Researcher: The site on this bacterial HNH endonuclease mixes greasy side chains with charged ones, valines and leucines alongside arginines. A binder has to cover the former without burying the latter unpartnered. We begin with a helical minibinder of 81 residues.

Target: MPIRAENRYFYPIDWPQLSRTIRFKRAKGRCETCGRRHLARVRVLPDGRWIDLAVGDAWRDRRGRHSAWPDIIEVSRGKISVVVLACCHRDRDPVNNHISNLAAWCQWCNLDADRPSQRRRAGMTIKMRRSIGDLFSGPYRRW

Starting binder: MSMMDEDLIWMAYEVIQEVGAEGGDEEVINVAINIAEYALSSSDDEKIREAARKLIEMAEKLKKGTLTKEDFENFDRFLEQ

Modelled complex:
């Protein structure tokens, strides 16, 4: 069910089933932008490079392309987190629930897709940049 | 803007549901908390903020093993209001 009443008409009544279909049947449990596996443990650097700690044999950039290996100082600034997939709207328009507009994205690619362009959202950009590493960092929170 | 906030709430809620049904490590629960906290800190919408607070409370109960089916039903009713 949609969180806000005015968005109720945009989310299909079967959203949980649709979300599972997109994330696990179509996307096969991988982020459709960067390839991170649902529930994998990853180390993520502040610049967005990451490695899958269980199966990864190479560091990758935000888009999942092979990237330069970090030095020991860069690794020390990285944080461990767990990948979670959500079903997201590619054009950020809740009315468009066609499966081509739905994406299985990890938390990093979801937030990157909502990054305001430089032309319109400097304040929100600062909030998002400040929060991304902290929001998805590892198990050391006291919650 | 509000659409991103709802996707974040859904992302956190689905994690809590999946851990509640299938089990999972505390690290996974912490990811849901982090997502809900981001939504709480960044949203101007009071219903989004209240949803985030409720999800954080539910995630903490899940860590303690005290989350109940009634907690999920109460959250679903909250969403429908």
């Amino acid at each position: 069910m949609p969180i806000r009443a005015e968005n109720r008409y945009f989310y299909p009544i079967d959203w949980p089933q649709l979300s599972r279909t997109i994330r696990f049947k179509r996307a096969k449990g991988r982020c459709e932008t960067c390839g991170r596996r649902h529930l994998a443990r990853v180390r993520v650097l502040p610049d967005g490079r990451w490695i899958d700690l269980a199966v990864g044999d190479a560091w990758r950039d935000r888009r999942g392309r092979h990237s330069a290996w970090p030095d020991i100082i860069e690794v020390s600034r990285g944080k461990i987190s767990v990948v979670v997939l959500a079903c997201c709207h590619r054009d950020r328009d809740p009315v468009n629930n066609h499966i081509s507009n739905l994406a299985a994205w990890c938390q990093w690619c979801n937030l990157d897709a909502d990054r305001p362009s430089q032309r319109r959202r400097a304040g929100m950009t600062i909030k998002m940049r400040r929060s991304i590493g902290d929001l998805f960092s590892g198990p050391y929170r006291r919650w | 803007m509000s659409m991103m906030d709802e996707d974040l709430i859904w992302m956190a809620y689905e994690v809590i549901q999946e851990v509640g049904a299938e089990g999972g490590d505390e690290e996974v629960i912490n990811v849901a908390i982090n997502i809900a906290e981001y939504a709480l800190s960044s949203s101007d919408d009071e219903k989004i903020r209240e949803a985030a607070r409720k999800l954080i409370e539910m995630a903490e109960k899940l860590k303690k093993g005290t989350l109940t089916k009634e907690d999920f039903e109460n959250f679903d009713r909250f969403l429908e209001q």

Modeller: All the structures and binding effects here come from prediction, not laboratory measurement. Each step is compared with the reference, the best design so far.

Researcher: The first step is E to H at position 6 with G to L at position 24. Binder E6 touches target I3 and hydrogen-bonds to the backbone of R4, while binder G24, in a loop, has no steady contact. Is binding preserved, improved or reduced?

Modeller: Improved, in the prediction, so both mutations enter the reference. The binder shifts, H6 rests against target Y11, and L24 grazes target L39. Ring packing and extra hydrophobic cover could each help, but their shares can't be separated.

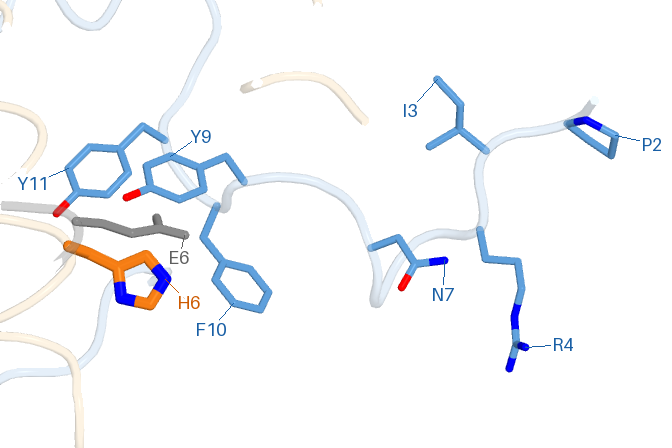
E to H at position 6 near target I3, R4 and Y11, with the old side chain gray, the new one orange and target residues blue. In every panel, a dashed line is a polar contact in that particular model; the text counts only contacts that most of the models share.

Researcher: Next come H to Q at position 6 and M to L at position 11, both in helix 1. H6 meets target Y11, and M11 lies across target V84, A86, Q107 and N110. Does this variant fare better or worse than the reference?

Modeller: Far worse, as modelled, and the binder can't be placed reliably. Branched leucine may not fit where flexible methionine does, or glutamine may be a poor substitute for the ring. The reference stands.

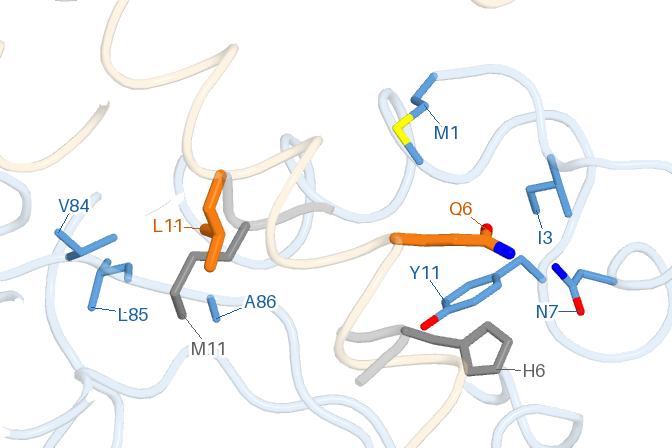
M to L at position 11 and H to Q at position 6, with target Y11, V84 and A86.

Researcher: Binder W10 sits against target Y11 and W15. Does W to Y at position 10 leave the target bound more firmly?

Modeller: No, about as firmly by prediction, so W10 stays. Tyrosine keeps Y11 but loses W15, while the binder shifts and its V28 reaches target L39, perhaps compensating.

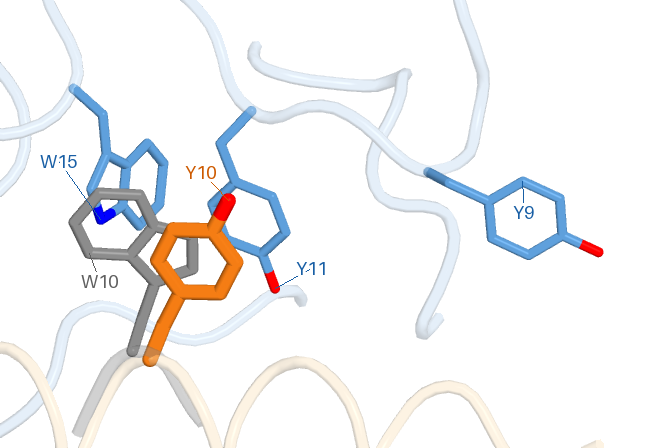
W to Y at position 10, beside target Y11 and W15.

Researcher: N34, in binder helix 2, has no steady partner. Before I order N to R at position 34, does it hurt binding?

Modeller: No, it's predicted to be essentially neutral, and isn't kept. Arginine finds no lasting partner either, and binder M4 loses touch with target R92.

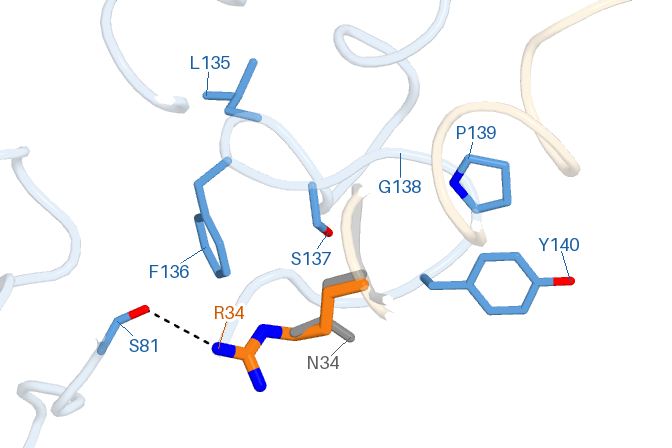
N to R at position 34, near target L135, F136 and Y140.

Researcher: Take D to A at position 5 with Y to D at position 38. Binder D5 makes no regular contact, and Y38 leans on target L111. Does this variant bind less well?

Modeller: Yes, less well in the model, so it's dropped. Neither new residue holds the target, and in the shifted pose binder L8 also leaves L111 and binder M4 leaves target R92. A short, charged aspartate probably covers leucine poorly, though the alanine may contribute.

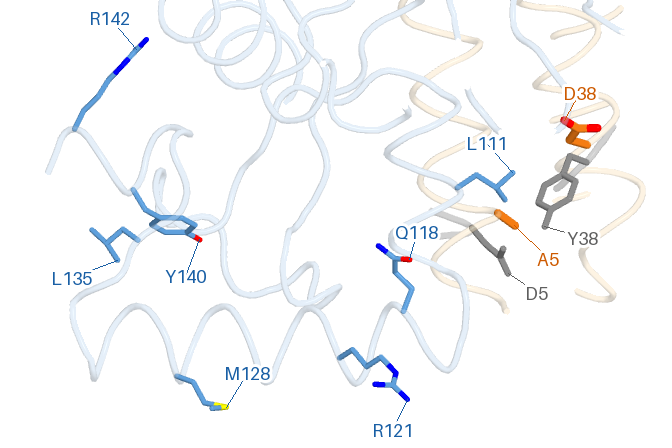
Y to D at position 38 and D to A at position 5, with target L111, R121 and M128.

Researcher: S42, in binder helix 2, makes no steady contact. Statement: S to W at position 42 would impair recognition. True?

Modeller: Not true; predicted recognition stays steady, and we keep serine. Tryptophan reaches target M124 and binder E14 gains a hydrogen bond to target W15, but binder L8 slips off target L111. These changes may cancel.

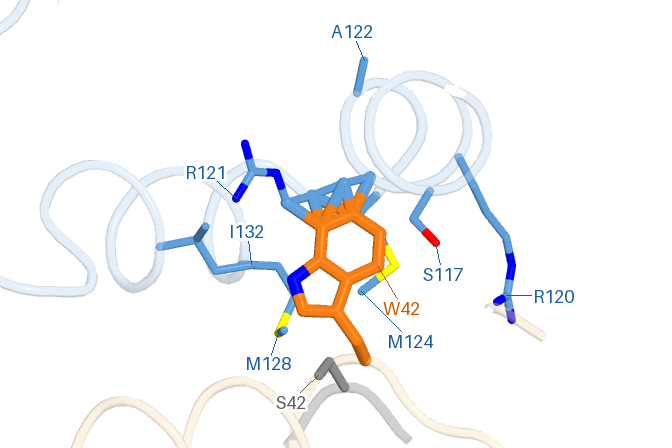
S to W at position 42, near target R121, M124 and M128.

Researcher: Binder I9, in helix 1, has no consistent target partner. Is binding preserved, improved or reduced by I to V at position 9?

Modeller: Preserved, according to the prediction, and the reference is unchanged. The pose moves, but valine also stays clear of the target, so the missing carbon probably matters little.

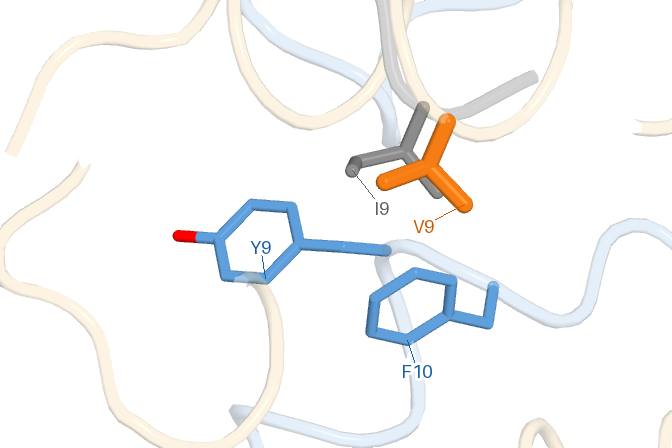
I to V at position 9, with target Y9 and F10.

Researcher: Back to the unpartnered binder S42. Tell me whether S to Y at position 42 leaves the binder holding the target better or worse than the reference does.

Modeller: Neither; computed binding looks about equal, so serine stays. Tyrosine touches target M124 and M128, with a backbone hydrogen bond to R121. With both aromatics tried, extra contact at this edge brings no predicted gain.

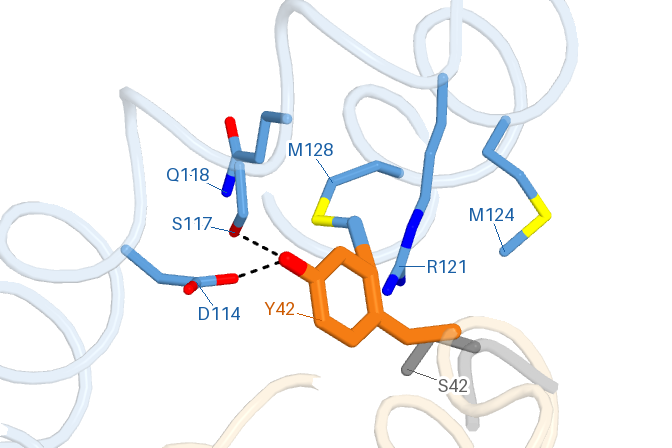
S to Y at position 42, beside target R121, M124 and M128.

Researcher: Binder M3 lies along the target loop of R92, D93 and P94. I'm curious whether M to H at position 3 holds the target more firmly.

Modeller: Yes, more firmly in the prediction, and H3 joins the reference. It keeps R92 and P94, although the binder shifts and its E18 loses a salt bridge to target R23. A flat, polar ring may suit arginine and proline better than methionine does.

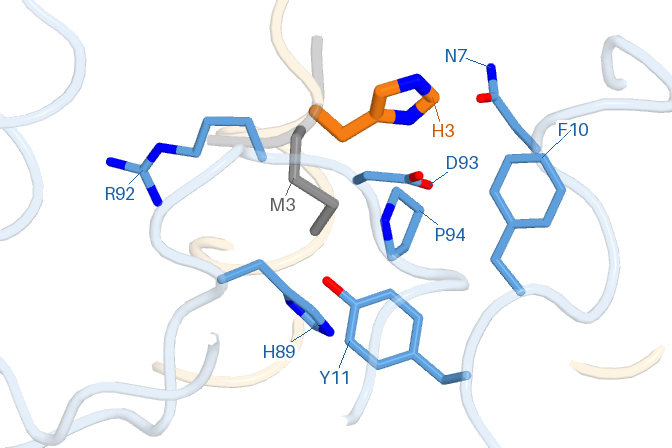
M to H at position 3, next to target R92, D93 and P94.

Researcher: In binder helix 2, I35 contacts target F136 and E37 just brushes target R141. Does I to V at position 35 with E to D at position 37 hurt?

Modeller: Yes, predicted binding suffers, and neither is kept. Both shorter side chains lose their partners, and binder M11 leaves target V84, though the E18 salt bridge returns. Lost reach is a plausible cause, at either position or both.

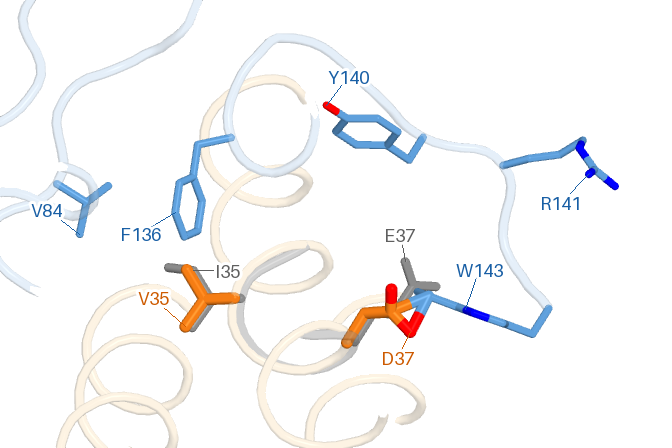
E to D at position 37 and I to V at position 35, with target F136 and R141.

Researcher: Now combine W to Y at position 10 with Y to R at position 38. Binder W10 touches target Y11 and W15, and binder Y38 touches target L111 and M128. Does this bind less well?

Modeller: Yes, it's expected to, so the reference holds. Y10 retains only Y11, R38 retains only L111, and binder M11 loses target N110, although binder E18 regains target R23. The position 10 mutation was neutral earlier, so the arginine or the combination may be responsible.

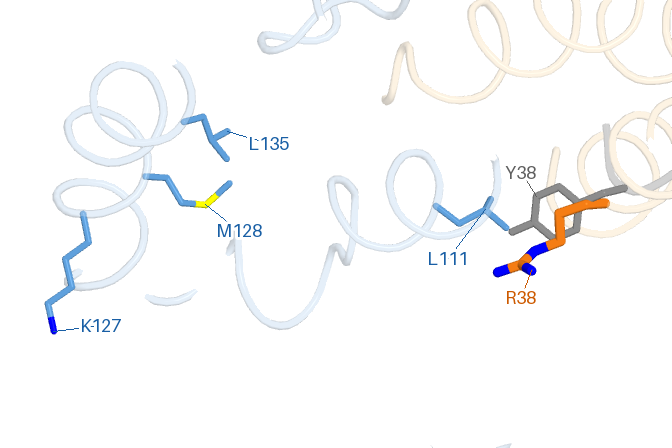
Y to R at position 38, near target L111, K127 and M128.

Researcher: Binder G20, in helix 1, has no steady target contact. The claim is that G to K at position 20 would impair recognition. True?

Modeller: Not true; predicted recognition improves, and K20 is carried forward. Contacts don't explain it: lysine has no steady partner, and binder V31 loses target V82. Replacing glycine may stabilize the helix.

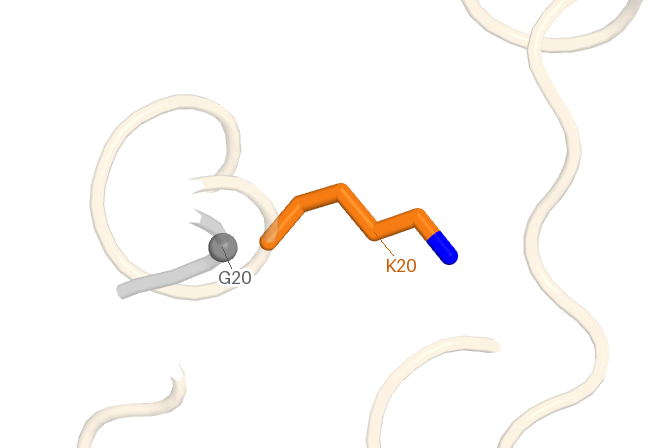
G to K at position 20, with no target residue close enough to be drawn.

Researcher: Binder D45, in a loop, hydrogen-bonds to target Y9. Is binding preserved, improved or reduced after D to F at position 45?

Modeller: Greatly reduced in the prediction, with no trustworthy placement of the binder, so D45 stays. Phenylalanine can't make that side-chain bond and might also disturb the loop.

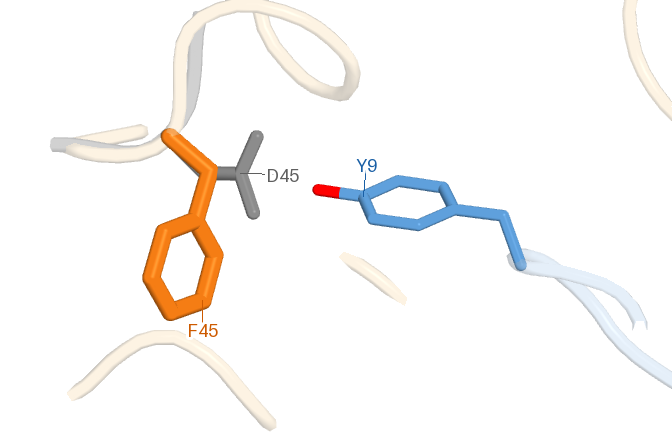
D to F at position 45 near target Y9, with the variant laid onto the earlier design's pose.

Researcher: Consider E to A at position 14 with E to Q at position 18. Binder E14 hydrogen-bonds to target S19 and forms a salt bridge with R23, while binder E18 hydrogen-bonds to target H38. Better or worse?

Modeller: Far worse by prediction, and both glutamates stay. A14 has no steady contact, while Q18 still bonds to H38. That points to E14, though both mutations remove negative charge near R23.

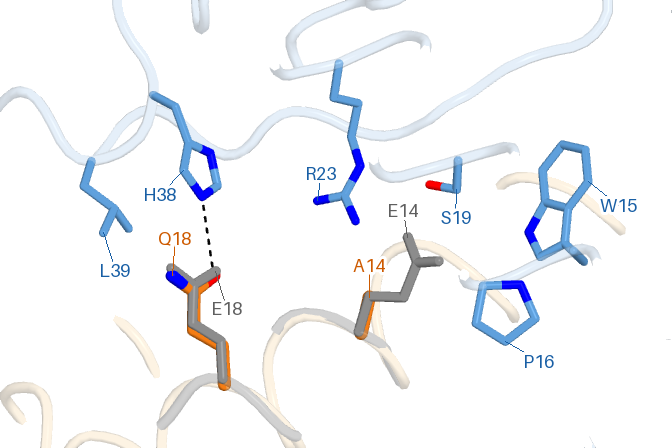
E to Q at position 18 and E to A at position 14, with target S19, R23 and H38.

Researcher: Binder V15 nestles against target V84, and binder E22 has no regular partner. Do V to T at position 15 and E to K at position 22 give a firmer hold?

Modeller: Yes, a firmer one is predicted, and both enter the reference. The pose shifts, T15 only skims V84, and K22 has no steady contact. The contacts offer no explanation, and neither mutation can take the credit alone.

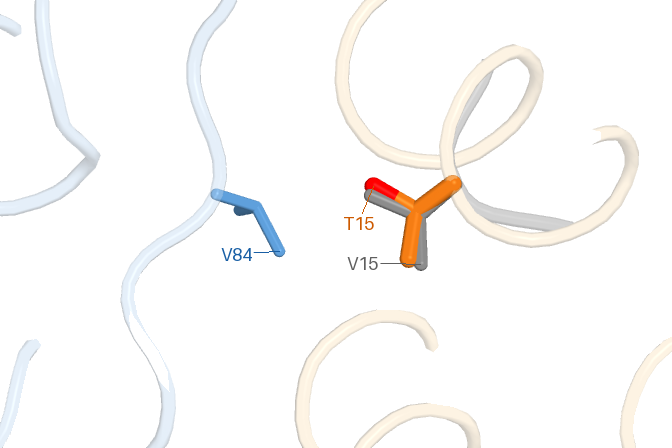
V to T at position 15, beside target V84.

Researcher: E80, in binder helix 4, lightly touches target I3 and R8. Before I order E to Q at position 80, does it hurt?

Modeller: No, it's essentially neutral in the model, and E80 stays. Glutamine loses those faint contacts, and binder H6 loses a backbone hydrogen bond to target Y11. The charge here seems dispensable.

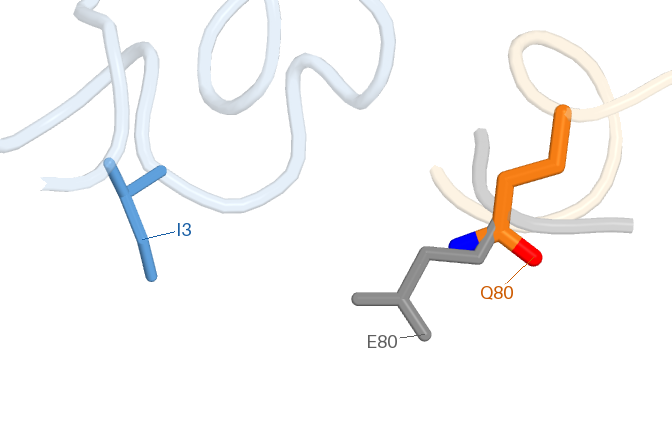
E to Q at position 80, near target I3.

Researcher: Next are H to I at position 3 and V to Y at position 31. Binder H3 lies against target R92 and P94, hydrogen-bonding to the R92 backbone, and binder V31 sits on target V82 and V84. Does this variant bind less well?

Modeller: Yes, much less well by prediction, so it's discarded. Binder I3 loses the target loop, and Y31 trades target V82 for Q107 and F136. The binder shifts, gaining contacts at target F10 and P16 while its M4 leaves R92 and L111. Isoleucine can't make histidine's side-chain hydrogen bonds, and tyrosine may be too bulky; either could be responsible.

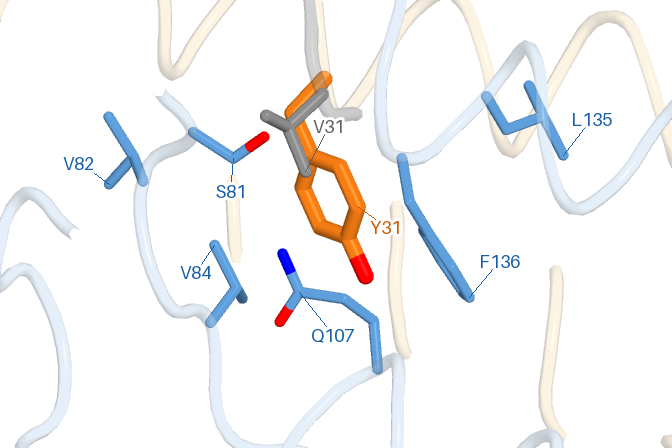
V to Y at position 31, among target V82, V84, Q107 and F136.

Researcher: Binder Y38 still rests on target L111. Statement: Y to R at position 38, by itself, would impair recognition. True?

Modeller: Not true; modelled recognition stays steady, and Y38 remains. Arginine keeps L111, probably through its long carbon stem, though binder H6 and D7 lose contacts with target Y11. The earlier drop, when it was paired with tyrosine at position 10, may therefore reflect combined losses, although the references differ.

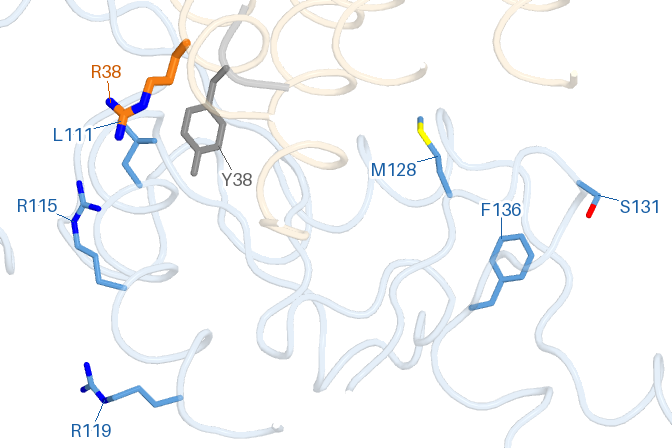
Y to R at position 38, near target L111, R115 and M128.

Researcher: Which design comes out best overall?

Modeller: The current reference, carrying H3, H6, T15, K20, K22 and L24. It is predicted to bind far better than the start, with a confidently modelled interface.

Final binder: MSHMDHDLIWMAYETIQEVKAKGLDEEVINVAINIAEYALSSSDDEKIREAARKLIEMAEKLKKGTLTKEDFENFDRFLEQ

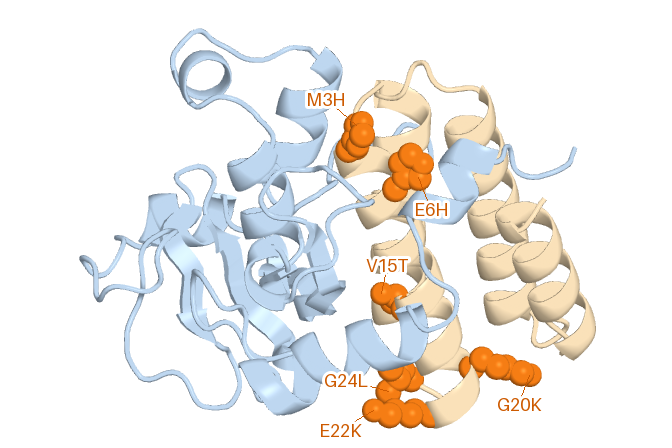
The final complex, with the target pale blue, the binder pale orange and side chains that differ from the start as orange spheres.

Researcher: So what does this target want from a binder?

Modeller: The predictions favor an interface carried by helices 1 and 2. Along helix 1, they favor histidine at position 3 against target R92 and P94, rings at 6 and 10 beside target Y11, and methionine at 11 over target V84 and A86. Acidic binder residues meet the target's arginines: D7 with R92, E14 with R23 and, from helix 2, E27 with R41, though D7 and E27 are never varied.

In helix 2, the model favors compact V28 and V31 on the target's valines, I35 reaching target F136, and a side chain at 38 long enough to cover target L111. Lysine at 20 is favored without any steady contact, while aromatics at 42 add contact without predicted benefit.

The predictions argue against phenylalanine at 45 and against removing the charges at 14 and 18 together. They also caution against leucine at 11, tyrosine at 31, aspartate at 38 and shortening 35 and 37, although each of those mutations appears only alongside another.